The target was a luciferase domain-containing protein from Piscirickettsiaceae.

Target sequence: MLQISTREGERPETTNTNPHEQLTQNPSVECHQLFKEKLFHFDKVSRRPSIISVPGAEALWLEEGEPCNCTNGFMIEREFAHIHPAYDGSLHMALSEEDFKTVIDKQWGERHPLAGKGPIPETIALVYAPRDIEEIDTVMKIVNASLKNAKTTKGTAL

Starting minibinder sequence: SREDKARKAVEKQGIESFDDVQKFNVDAVRDEMQIKDDNFAKLKKEVVKIKAESKRALAEIEAQGLEDDPDLTDYYLTAMKNALIYSIADQ

Here is the predicted structure of the unmutated complex.
Amino acid sequence: MLQISTREGERPETTNTNPHEQLTQNPSVECHQLFKEKLFHFDKVSRRPSIISVPGAEALWLEEGEPCNCTNGFMIEREFAHIHPAYDGSLHMALSEEDFKTVIDKQWGERHPLAGKGPIPETIALVYAPRDIEEIDTVMKIVNASLKNAKTTKGTAL
Amino acid sequence: SREDKARKAVEKQGIESFDDVQKFNVDAVRDEMQIKDDNFAKLKKEVVKIKAESKRALAEIEAQGLEDDPDLTDYYLTAMKNALIYSIADQ
């Protein structure tokens, strides 16, 4: 179960269409770089260009061979999350239903405008860019929850 | 750059529909990008995976009656084009 504090401050401004972007409260270049240094150290997760986001966005890609939740675990292929460029700094990710609700209720994110359409999972969230070290720690917990959801095996009802 | 060359090669094939993804000519890309045999075998496998994903995505879109939703279609076609571009650029 995802355990996070409520995000402080006002909700950032975002677009309500695709591309889904964070328009205010964007991080400093330094904070964004520090966050990315932590972000790309998950075991069995590759850093790749995002195939569904804007140029410069970088994907967290679950390495081949890892058991996967191929229904709800990914936005596309094995891309379970991506981080937008520094001018934005937010992330999109697939989450479990429970963790998606927590992220929204704790004011750390919002639903992607295309979530639930066609093959897109219902629980794709935009997660707001972390603004400092404490927020980086919180957002890392959210990304870890997304990774755990991506690794949930098919046939968990065995 | 290698990515720029790959982007131009994919753009030459005029991908504007899911059917265009299925028609993607990987052999034409080999010649243009001068891809060696071992890397071309890898690329062909990646293109097969991308075409299969495109078919699954279209089937799910059609099952929901959303095949005429331009935001959804553009989202997936962009993803399929980028997958092709980055797979090619990696070779």

All structures and outcomes described here were predicted by computation, and none was tested experimentally.

## Variant 1: Asp71→Gly

In the starting design, which served as the first reference, binder Asp71 lay on helix 5 and grazed target Leu114. Its replacement by glycine left the modelled interaction about as strong as before. Gly71 made only marginal contact with target Asn18 and Leu114, suggesting that the aspartate had contributed little in this setting. The reference was kept.

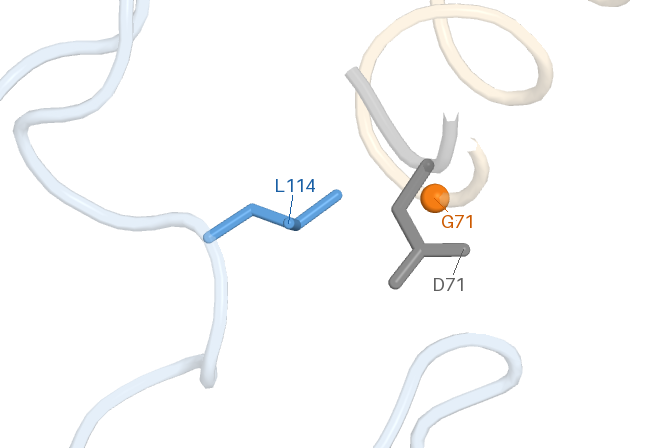
Asp71→Gly beside target Leu114, with the old side chain in gray, the new residue in orange and the target in blue. Here and below, any dashes link polar atoms that lie close in one sampled model; only those that persist from model to model count as bonds in the text.

## Variant 2: Ile61→Tyr

Tyrosine replaced binder Ile61, a helix 4 residue that rested against target Pro119. The modelled interaction weakened, and isoleucine was retained. Tyr61 found no lasting partner, while binder Leu66 lost its contact with target Lys117. The ring was probably too bulky for the space beside this target loop.

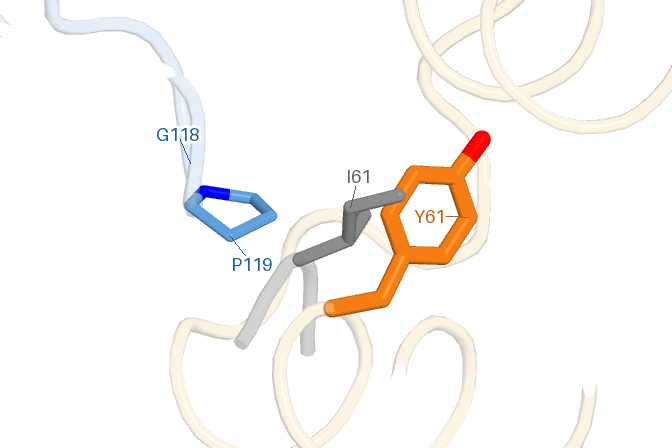
Ile61→Tyr with target Gly118 and Pro119.

## Variant 3: Ser87→Val

Binder Ser87, on helix 5, had no consistent contact with the target and was changed to valine. Predicted strength hardly moved, so the reference stood. Valine also failed to engage the target, which presumably left its added nonpolar surface unused.

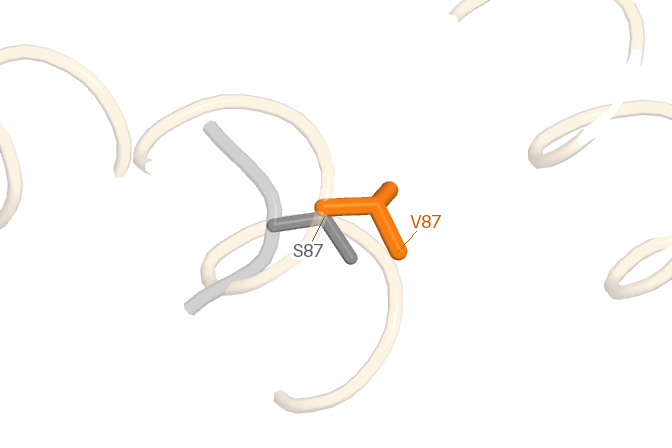
Ser87→Val, with no target residue near enough to be drawn.

## Variant 4: Leu72→Arg

Binder Leu72 sat on helix 5 against target Lys117 and Ile120. With arginine in its place the modelled interaction became weaker, and the variant was set aside.

Arg72 touched target Pro119 instead, and the interface rearranged. Binder Tyr75 left target Leu114 and hydrogen-bonded to the backbone of target Met75, while binder Ala79 reached target Ile51 and Ile76. Target Lys117 lost both its contact with binder Leu66 and its salt bridge to binder Asp69. A positive charge so near this lysine may have driven the shift.

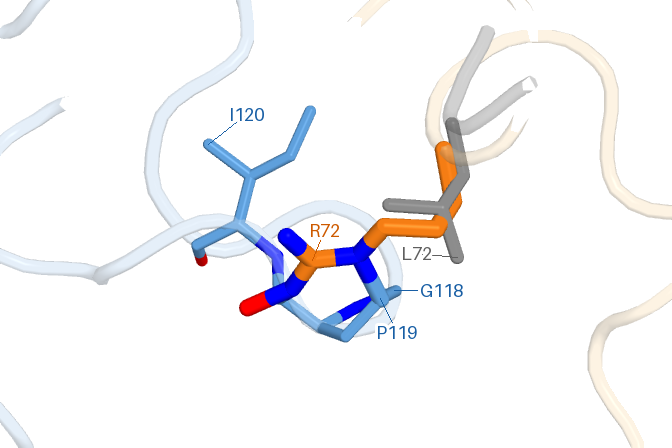
Leu72→Arg with target Gly118, Pro119 and Ile120, the old binder laid onto the new pose.

## Variant 5: Asn82→Tyr

This replacement put tyrosine at binder Asn82 on helix 5, which touched target Ile51 and hydrogen-bonded to its backbone. The result was a weaker modelled interaction, so asparagine stayed. Tyr82 met target Ile51 and Pro55 but lacked the hydrogen bond, and binder Tyr76 parted from target Ile76. Added nonpolar contact apparently could not make up for a well-placed amide.

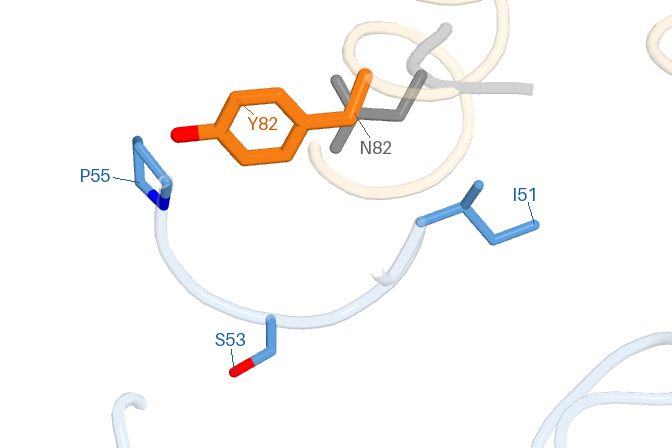
Asn82→Tyr with target Ile51, Ser53 and Pro55.

## Variant 6: Tyr75→Lys

Binder Tyr75, on helix 5, lay among target Ile52, Leu114 and Ile120. Exchanging it for lysine made the modelled interaction far weaker, and the replacement was dropped. The variant could not be placed reliably on the target, so no new contacts could be assigned. The likely cause was the loss of a broad ring from a hydrophobic patch, where a charge would be costly to bury.

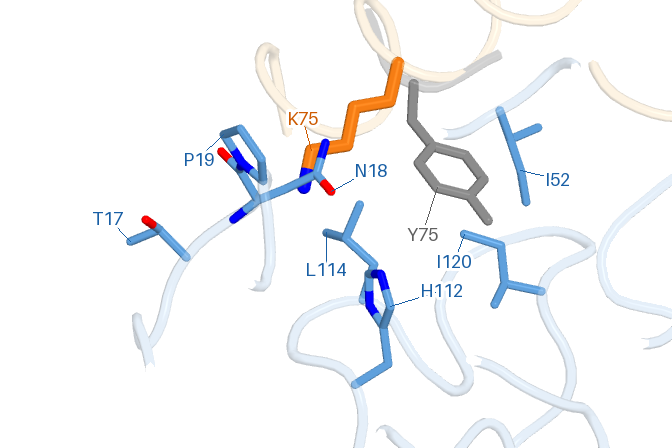
Tyr75→Lys laid onto the earlier design's pose, among target residues including Ile52, Leu114 and Ile120.

## Variant 7: Glu60→Arg

Arginine reversed the charge of binder Glu60, which leaned from helix 4 onto target Gly118 and Pro119. The modelled interaction was essentially unchanged, and the reference remained. Arg60 kept only the proline contact. Neither side chain formed a salt bridge with the target, which may explain why charge mattered little.

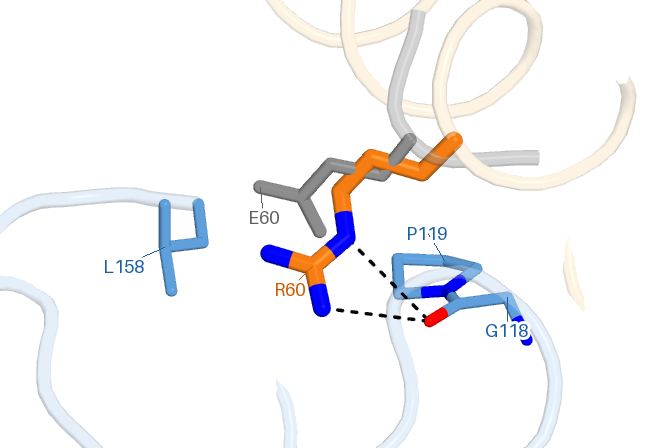
Glu60→Arg with target Gly118, Pro119 and Leu158.

## Variant 8: Glu60→Thr

The same binder glutamate, in contact with target Gly118 and Pro119, was next replaced by threonine. This made no appreciable difference to the modelled interaction and was not adopted. Thr60 preserved both contacts, so a shorter, neutral, branched side chain seemed sufficient.

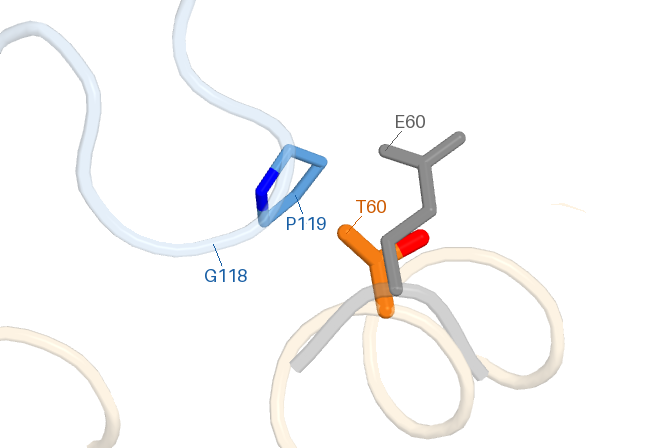
Glu60→Thr with target Gly118 and Pro119.

## Variant 9: Ala57→Ile

Isoleucine took the place of binder Ala57, which only just reached target Pro119 from helix 4. The modelled interaction grew stronger, and this variant became the reference. Ile57 settled against the proline ring, probably filling space that a methyl group had left open and burying more nonpolar surface.

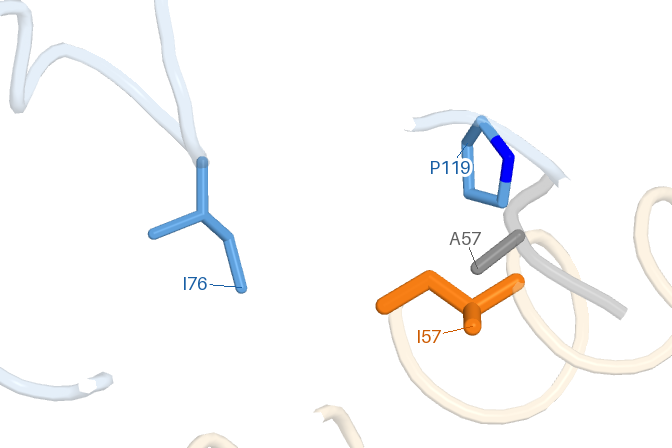
Ala57→Ile with target Ile76 and Pro119.

## Variant 10: Tyr75→Trp

Binder Tyr75, the partner of target Ile52, Leu114 and Ile120, was enlarged to tryptophan. Compared with the Ile57 reference, the modelled interaction was weaker, and tyrosine was kept. Trp75 retained those partners and added target His112, but binder Ala79 lost touch with target Ile52. The larger ring may have held the next turn of the helix away from the target.

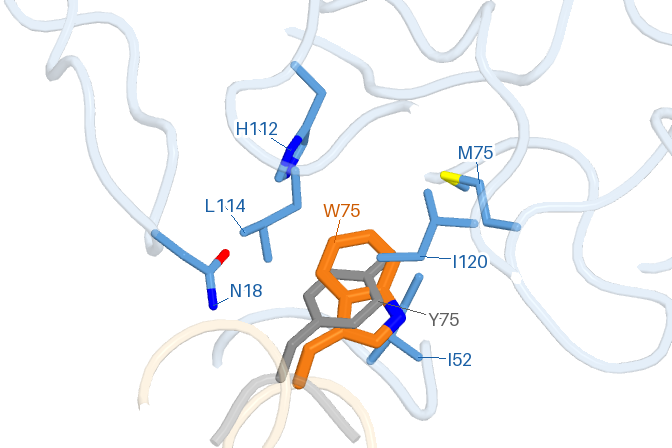
Tyr75→Trp among target residues including Ile52, His112, Leu114 and Ile120.

## Variant 11: Ala79→Tyr

Binder Ala79, on helix 5, touched only target Ile52. Tyrosine at this position strengthened the modelled interaction and was carried forward with Ile57 in a new reference.

Tyr79 spread across target Ile51, Ile52, Ile76 and Glu77, hydrogen-bonding to the glutamate. Its nonpolar ring and polar tip appeared well matched to a hydrophobic surface with an acidic edge. Changes elsewhere may also have helped: binder Asp71 engaged target Leu114 and Asn18, with a hydrogen bond to the latter's backbone, and binder Glu53 no longer lay near the like charge of target Glu77. In exchange, binder Tyr76 and Tyr86 gave up contacts with target Ile76 and Ile51, respectively.

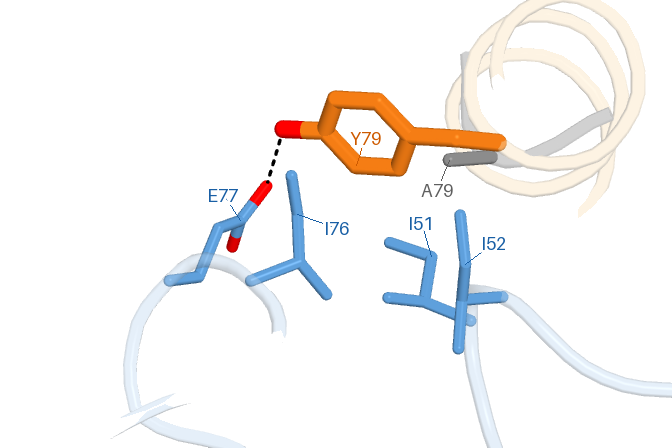
Ala79→Tyr with target Ile51, Ile52, Ile76 and Glu77.

## Variant 12: Arg7→Gln

Glutamine replaced binder Arg7, a helix 1 residue with no persistent target contact. The modelled interaction held level, and the reference was unchanged. Gln7 likewise stayed out of the interface. Binder Thr78 and Tyr86 picked up contacts with target Ile52 and Ile51, respectively, without evident benefit.

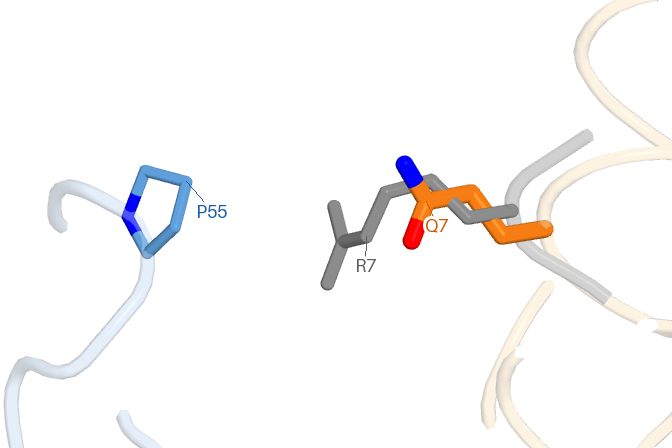
Arg7→Gln with target Pro55.

## Variant 13: Asn82→Met

Binder Asn82, still touching target Ile51 and bonded to its backbone, was changed to methionine. The modelled interaction lost strength, and the variant was discarded. Met82 kept the contact but not the hydrogen bond. Binder Thr78 and Tyr86 gained the same contacts as in the preceding variant, while binder Tyr75 separated from target Asn18. Both replacements of Asn82 had removed the backbone bond, making its loss the likely common cause.

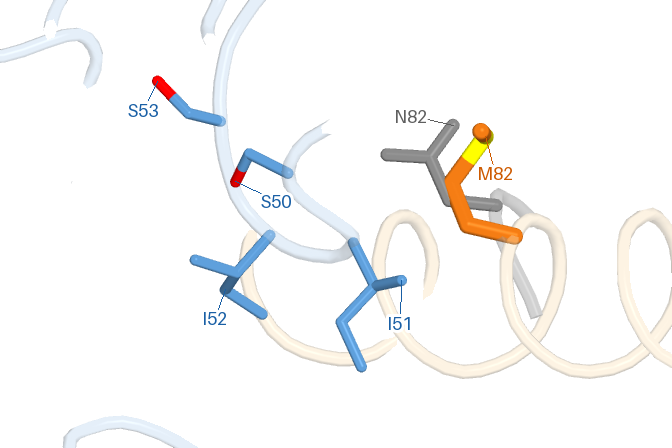
Asn82→Met with target Ser50, Ile51, Ile52 and Ser53.

## Variant 14: Glu60→Ser

In this reference, binder Glu60 touched only target Pro119. Shortening it to serine gave a weaker modelled interaction, so glutamate remained. Ser60 still met the proline, and the contacts did not explain the result. Serine may have offered less surface than threonine or arginine, although those were tried in an earlier reference.

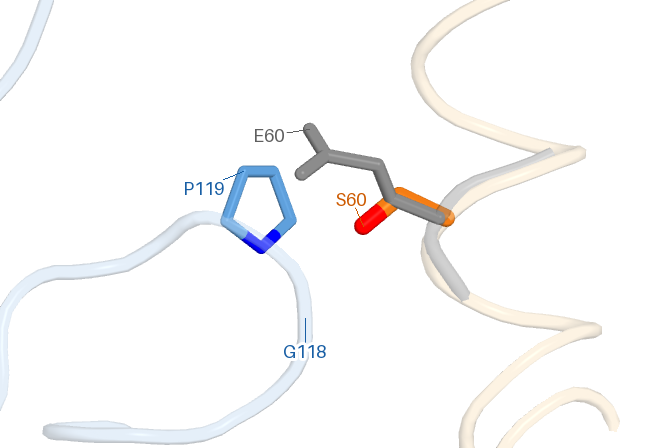
Glu60→Ser with target Gly118 and Pro119.

## Variant 15: Asp69→Asn

Asparagine replaced binder Asp69, which formed a salt bridge to target Lys117 from the loop between helices 4 and 5. The modelled interaction stayed much the same, and the reference was retained. Asn69 merely brushed target Leu114 and Lys117. The salt bridge thus seemed to add little, as is common for ion pairs exposed to water.

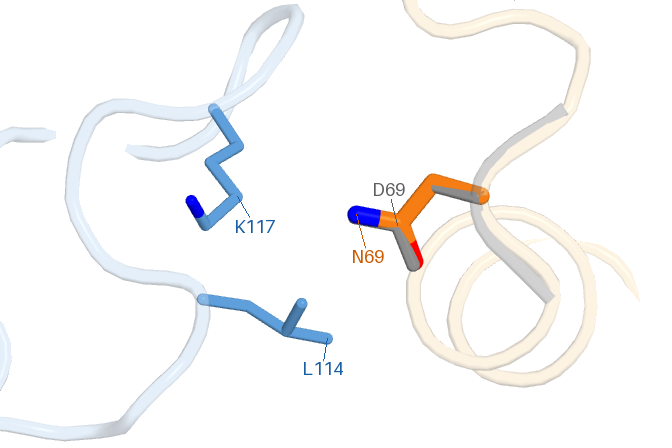
Asp69→Asn with target Leu114 and Lys117.

## The final design and the target's preferences

The best design overall was variant 11, carrying Ala57→Ile/Ala79→Tyr. Its interface was predicted with confidence, and its modelled interaction was far stronger than that of the starting design.

Final sequence: SREDKARKAVEKQGIESFDDVQKFNVDAVRDEMQIKDDNFAKLKKEVVKIKAESKRILAEIEAQGLEDDPDLTDYYLTYMKNALIYSIADQ

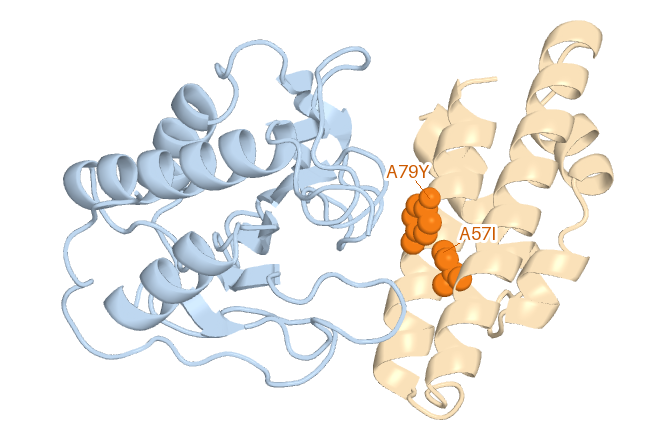
The final complex, with the target in pale blue, the binder in pale orange and the side chains of Ala57→Ile/Ala79→Tyr as orange spheres.

The predictions favored a binder that covered the target's nonpolar loop residues with closely fitting side chains and met nearby polar groups with hydrogen bonds. On binder helix 5, this meant tyrosine at 75 against target Ile52, Leu114 and Ile120, tyrosine at 79 spanning target Ile51, Ile52, Ile76 and Glu77, and asparagine at 82 bonded to the backbone of target Ile51. Along the target loop from Lys117 to Ile120, they favored aliphatic binder residues: isoleucine at 57 and 61, and leucine at 72.

The same predictions argued against a positive charge at binder position 72 or 75, tyrosine at 61, tryptophan at 75, serine at 60 and loss of the hydrogen bond at 82. Extra bulk helped where an alanine already faced nonpolar target surface, whereas the replacements outside the interface, at 7 and 87, left predicted strength about where it was.